User: Which surface of the periplasmic heavy metal sensor from Rhizobium does this antibody Fv cover?

Target: MKSLSEPDVDELTRGGGWGFAKPAELNGYPGPSHVLQMKDRLGLTDDQLLKVQEAFDLMQARASEEGKVFVEIERKLDAAFRSRAITESELRDLVATAEASRSRLRFIHLAAHLEVTQLLDAGQIAAYGKERGYSK

Starting Fv: VH: EVQLQQSGTVLARPGTSVKMSCKASGYNTKFFDIHWVKQRPGQGLEWIGSIDFRKGNTNYKQKFKGKAKLTAVTSASTAYMEVNSLTNEDSAVYYCTRELLEYVLGYWGQGTLVTVSA VL: DIQMTQTTSSLSASLGDRVTIGCRASQDINVELNWYQQKPDGAVRLLIYYAILLHSGVPSRFSGSGSGTHFSLTISNLEQEDIGTYFCHQGRSLPLTFGSGTKLEIK

Expert: It covers a helical face. The heavy chain lies mainly along target residues E54 to E66, while the light chain reaches from E66 to K76 and from D93 to R104. Numbering is sequential along each chain; antibody residues are marked heavy or light, and unmarked ones belong to the target. Every structure and outcome here is computed, and none is measured.

User: What does light V31->L do in CDR-L1?

Expert: The variant scores below the starting design, which remains the incumbent. Valine rests against A96 and T97; the longer leucine trades A96 for D93. Other contacts disappear too, including the hydrogen bond from light Y50 to E66.

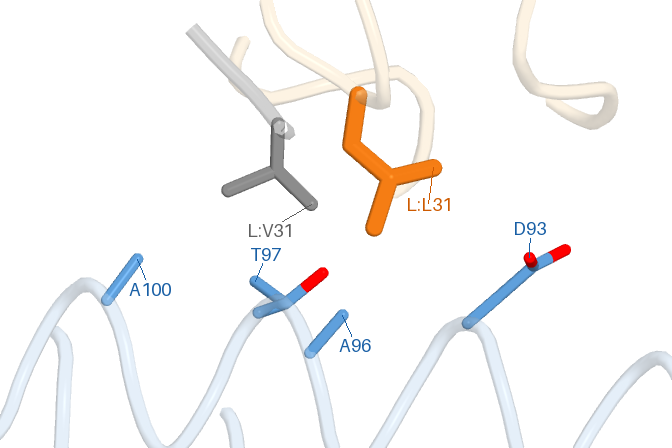
Light V31->L near D93, A96, T97 and A100, with the old side chain gray, the new one orange and target residues blue. Dashes in these pictures mark polar contacts in a single prediction; the description keeps to bonds found in a majority of the models.

User: And heavy L101->S, in CDR-H3?

Expert: It comes out behind in the prediction. Leucine lies against E65 and E66, whereas serine only grazes E66 and R104. Light Y50 also loses its E66 hydrogen bond and V69 contact, suggesting that leucine's bulk supports its neighbours.

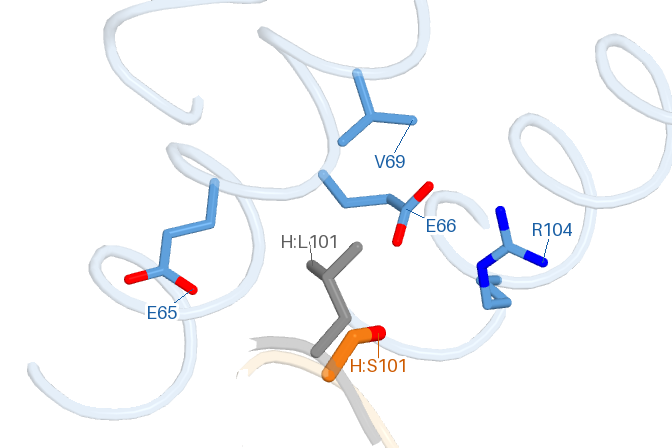
Heavy L101->S with E65, E66, V69 and R104.

User: How does light V31->I fare?

Expert: This is a poorer predicted binder. Isoleucine keeps A96 and T97 and adds A100, so the contacts alone do not explain the drop.

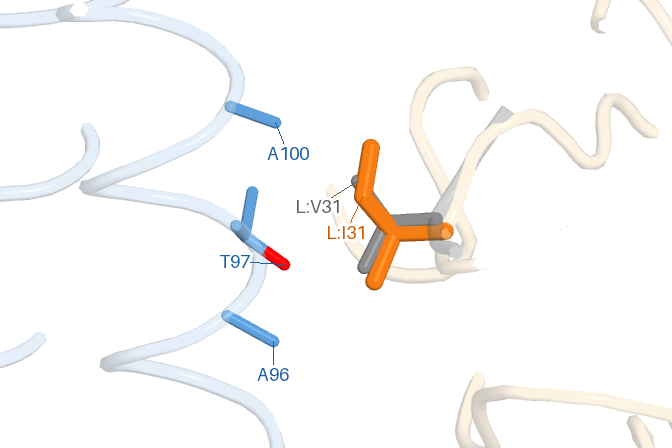
Light V31->I beside A96, T97 and A100.

User: What about light Y50->T in CDR-L2?

Expert: It scores about level, and the incumbent stays. Tyrosine hydrogen-bonds to E66 and R104 and leans against V69 and R104; threonine meets only T97. Those tyrosine contacts appear less essential than they look.

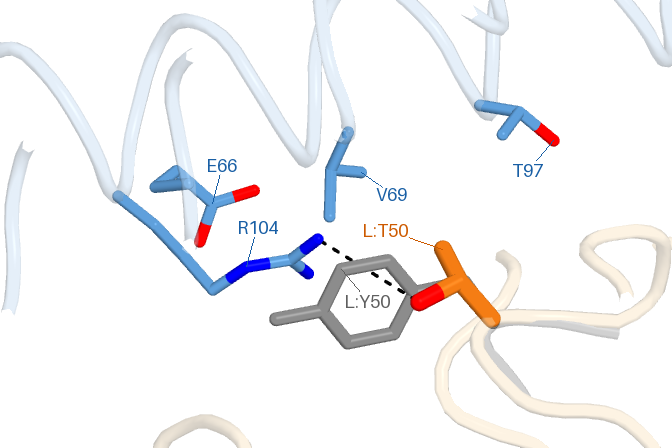
Light Y50->T with E66, V69, T97 and R104.

User: And light I52->V, in the same loop?

Expert: The variant is expected to be a weaker binder. Isoleucine touches L94 and T97, while valine, one carbon shorter, keeps only T97.

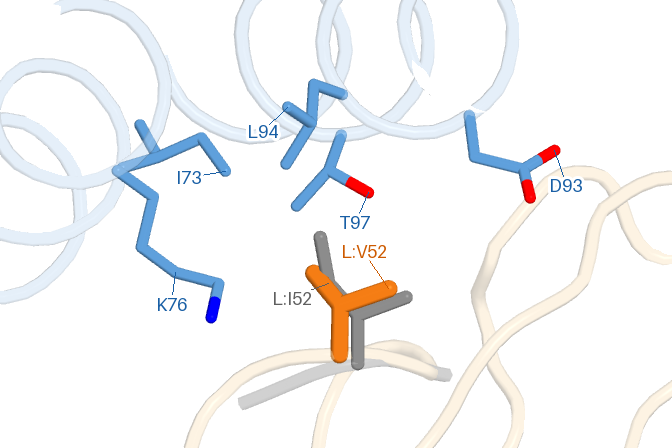
Light I52->V near D93, L94 and T97.

User: What follows from heavy F32->S in CDR-H1?

Expert: It scores below the incumbent. The ring sits against E65, but serine makes no lasting target contact. The heavy K30 salt bridge to E54, heavy F31 backbone hydrogen bond to R62 and heavy L101 contact with E66 also vanish, so the ring may brace the surrounding loops.

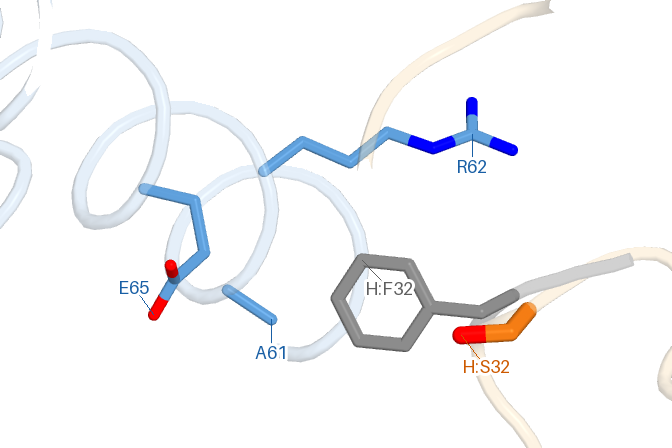
Heavy F32->S with A61, R62 and E65.

User: Next door, what does heavy F31->V do?

Expert: The prediction is essentially unchanged, so phenylalanine stays. Valine gives up D57 but retains L58, A61 and the backbone hydrogen bond to R62. A smaller hydrophobic side chain seems sufficient.

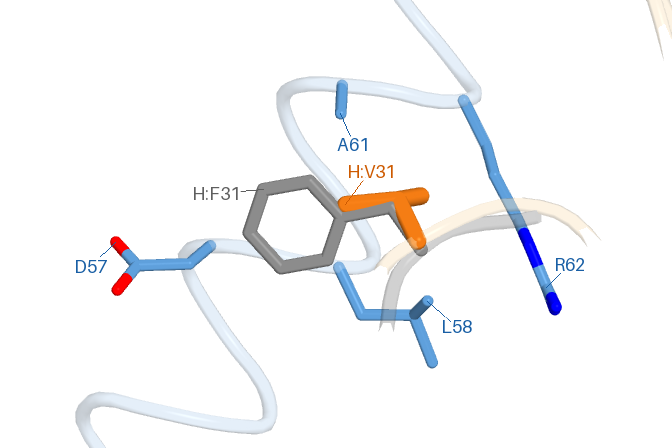
Heavy F31->V beside D57, L58, A61 and R62.

User: How about light V31->Y?

Expert: It comes out behind in the prediction. Tyrosine keeps A96 and both touches and hydrogen-bonds to D93, but T97 is lost, as is the light Y50 bond to E66. Leucine, isoleucine and tyrosine are all larger than valine, which suggests limited room.

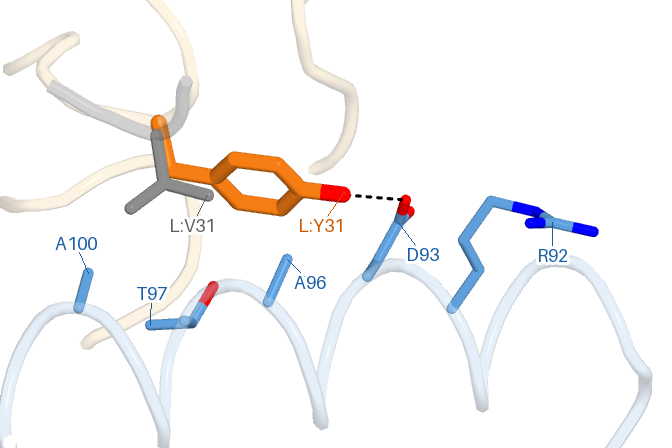
Light V31->Y with D93, A96, T97 and A100.

User: What if heavy F32->A and heavy L101->T come together?

Expert: The variant scores far below the incumbent. Both original side chains lie against E65, with leucine also reaching E66. With both shortened, the antibody cannot be placed reliably on the target, so new contacts are unknown and neither replacement can be blamed alone.

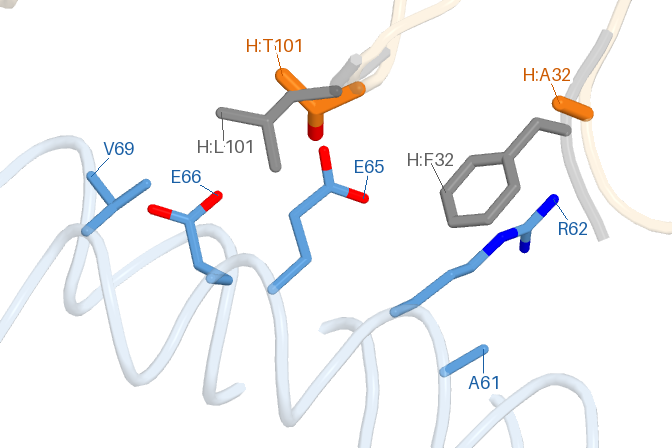
Heavy F32->A and heavy L101->T near A61, R62, E65, E66 and V69.

User: And heavy L100->K in CDR-H3?

Expert: This is a better predicted binder and becomes the incumbent. Leucine and lysine both merely brush E65. A positive charge may suit this acidic neighbourhood, but no salt bridge appears, so the explanation is uncertain.

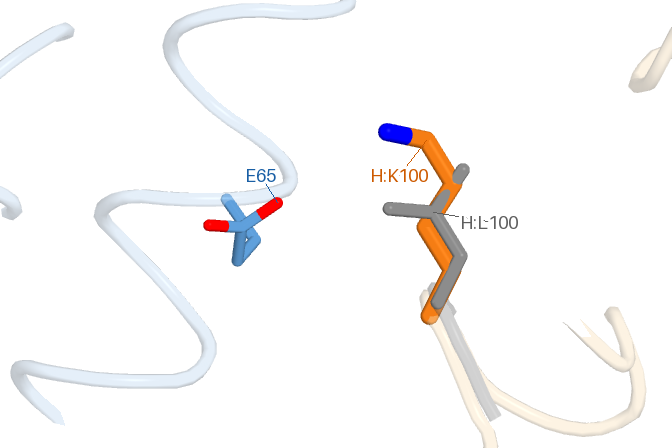
Heavy L100->K beside E65.

User: What about heavy L101->R with light Y50->F?

Expert: The pair scores below the new incumbent. Leucine's contacts with E65, E66 and V69 give way to an arginine that forms a salt bridge with E66 but presses against the like-charged R104. Phenylalanine stays near T97, S101 and R104 and adds A100, losing tyrosine's hydrogen bonds and its contacts with E66 and V69. Repulsion is plausible, though this variant cannot separate the replacements.

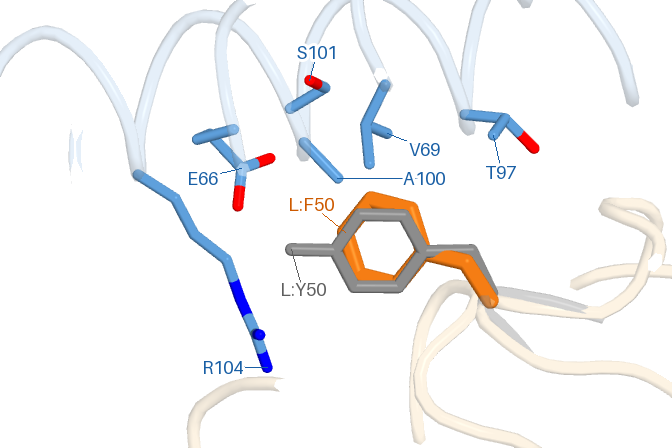
Light Y50->F with E66, V69, T97, A100, S101 and R104.

User: How do heavy T29->S and heavy F31->Y fare together?

Expert: They come out ahead in the prediction, and both join the incumbent. Heavy position 29 has no persistent target contact either way, and tyrosine keeps phenylalanine's contacts with D57, L58, A61 and R62. Heavy N28 now meets A61 and heavy F32 meets R62, while heavy K30 loses its E54 salt bridge. The loop may sit more snugly, but neither replacement can take sole credit.

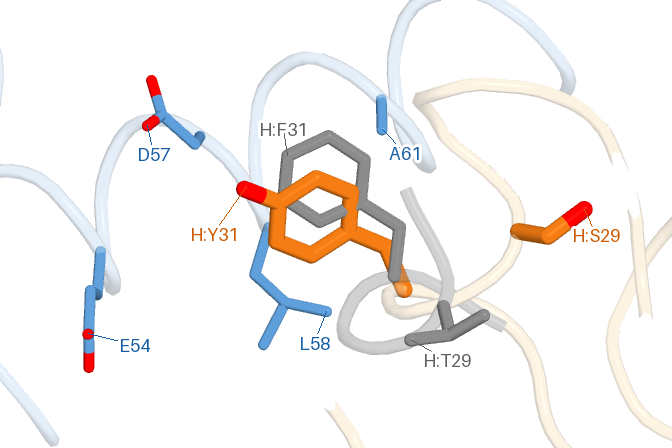
Heavy T29->S and heavy F31->Y near E54, D57, L58 and A61.

User: What does light Y50->F do alone?

Expert: It scores about the same and is not kept. The ring still meets R104 but loses V69, T97 and the hydrogen bonds to E66 and R104. The hydroxyl seems dispensable, pointing to heavy L101->R as the likelier problem in the earlier pair, although the incumbent has since changed.

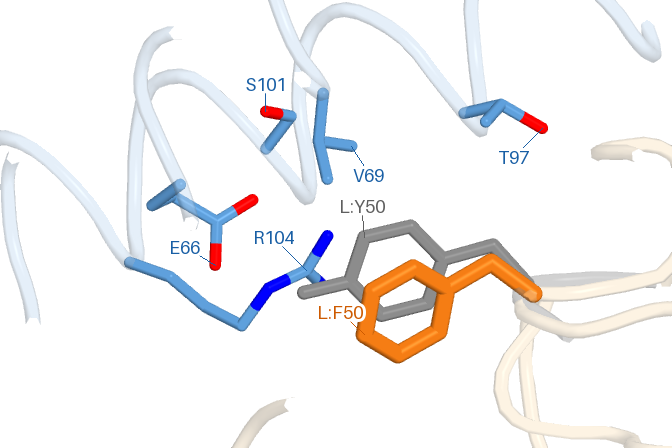
Light Y50->F with E66, V69, T97, S101 and R104.

User: And heavy F32->L?

Expert: It is expected to be a much weaker binder. Phenylalanine now spans A61, R62 and E65; leucine holds none of them. Heavy N28 and heavy Y31 both lose A61, and the latter's backbone bond to R62 goes too. Hydrophobicity alone apparently cannot replace the ring's size and flat shape.

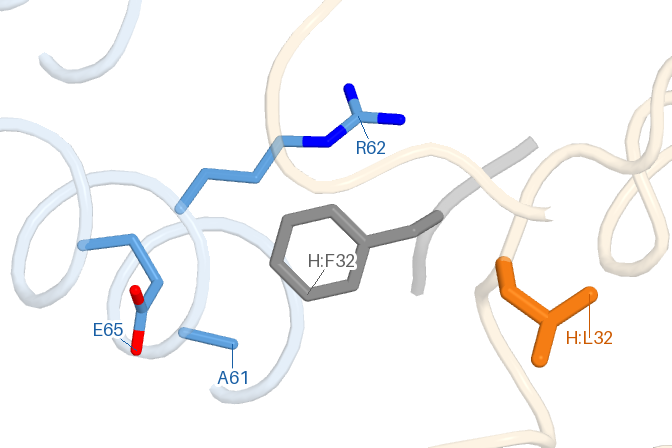
Heavy F32->L beside A61, R62 and E65.

User: What about heavy K100->R with light L53->F?

Expert: The combination is a poorer predicted binder. Arginine makes a salt bridge with E65, which lysine only skims, and phenylalanine adds E72 to leucine's I73, K76 and T97. However, light I52 loses T97 and the light G66 backbone loses its hydrogen bond to D93. The light chain may be displaced, but either replacement could be responsible.

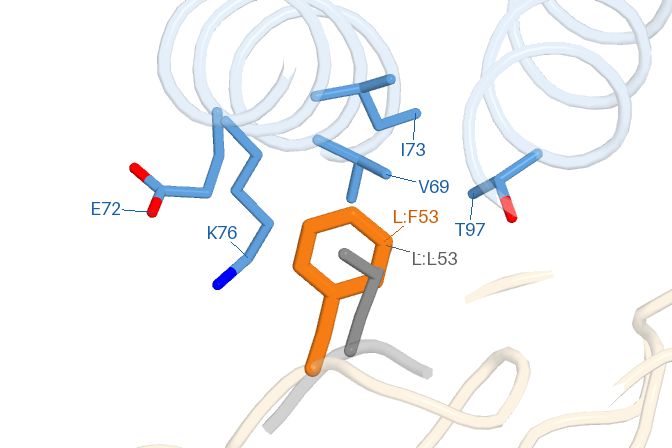
Light L53->F with V69, E72, I73, K76 and T97.

User: How does light I52->S turn out?

Expert: It scores above the incumbent and takes its place. Serine gives up L94 and scarcely reaches T97. The light G66 backbone bond to D93 disappears, while the light G91 backbone gains one to R104. Since valine does worse, shrinking alone is no explanation; a small polar residue may let the light chain settle differently.

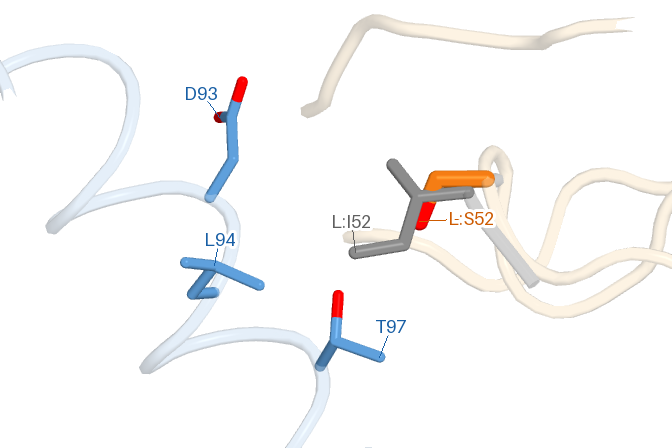
Light I52->S near D93, L94 and T97.

User: And heavy E102->P in CDR-H3?

Expert: This variant comes out behind in the prediction. Glutamate holds R104 through a salt bridge and a backbone hydrogen bond; proline, uncharged and conformationally restricted, hardly contacts it. The light G91 bond to R104 also goes. Lost charge and altered loop shape could both contribute.

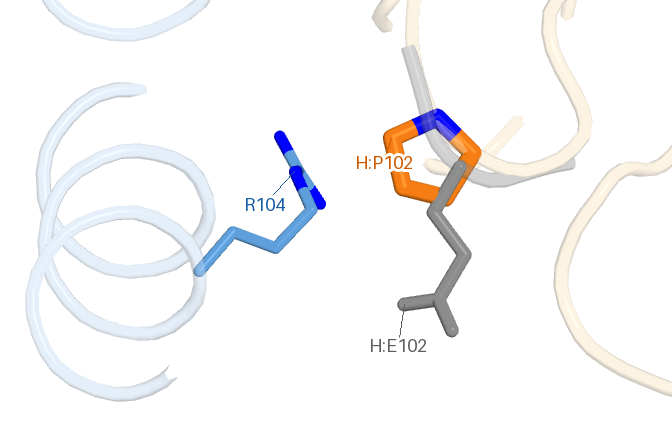
Heavy E102->P beside R104.

User: Which design is best overall?

Expert: The one carrying heavy T29->S, heavy F31->Y, heavy L100->K and light I52->S. It scores far above the start, and its interface is modelled with confidence.

Final Fv: VH: EVQLQQSGTVLARPGTSVKMSCKASGYNSKYFDIHWVKQRPGQGLEWIGSIDFRKGNTNYKQKFKGKAKLTAVTSASTAYMEVNSLTNEDSAVYYCTREKLEYVLGYWGQGTLVTVSA VL: DIQMTQTTSSLSASLGDRVTIGCRASQDINVELNWYQQKPDGAVRLLIYYASLLHSGVPSRFSGSGSGTHFSLTISNLEQEDIGTYFCHQGRSLPLTFGSGTKLEIK

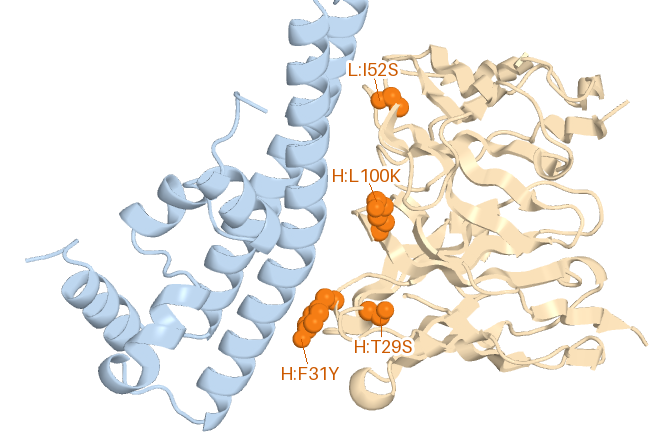
The final complex, with the target pale blue, the binder pale orange and side chains that differ from the start as orange spheres.

User: What does this target want from a binder?

Expert: The predictions favor phenylalanine at heavy 32 against A61, R62 and E65, leucine at heavy 101 across E65, E66 and V69, and glutamate at heavy 102 facing R104. They also favor a compact valine at light 31 over A96 and T97, lysine over leucine at heavy 100, and serine at light 52. Heavy 31 accepts valine or phenylalanine against L58 and A61, with tyrosine favored alongside heavy S29. Light 50 tolerates tyrosine, phenylalanine or threonine.

The final model also has salt bridges from heavy D33 to R62, heavy R54 to E115 and light E32 to R104, though no variant tests them directly.

The predictions argue against shrinking heavy 32 or 101, enlarging light 31, valine at light 52, proline at heavy 102 and, more tentatively, a positive charge beside R104. Extra contacts at one position can still leave a poorer predicted binder, so judge each replacement across the whole interface.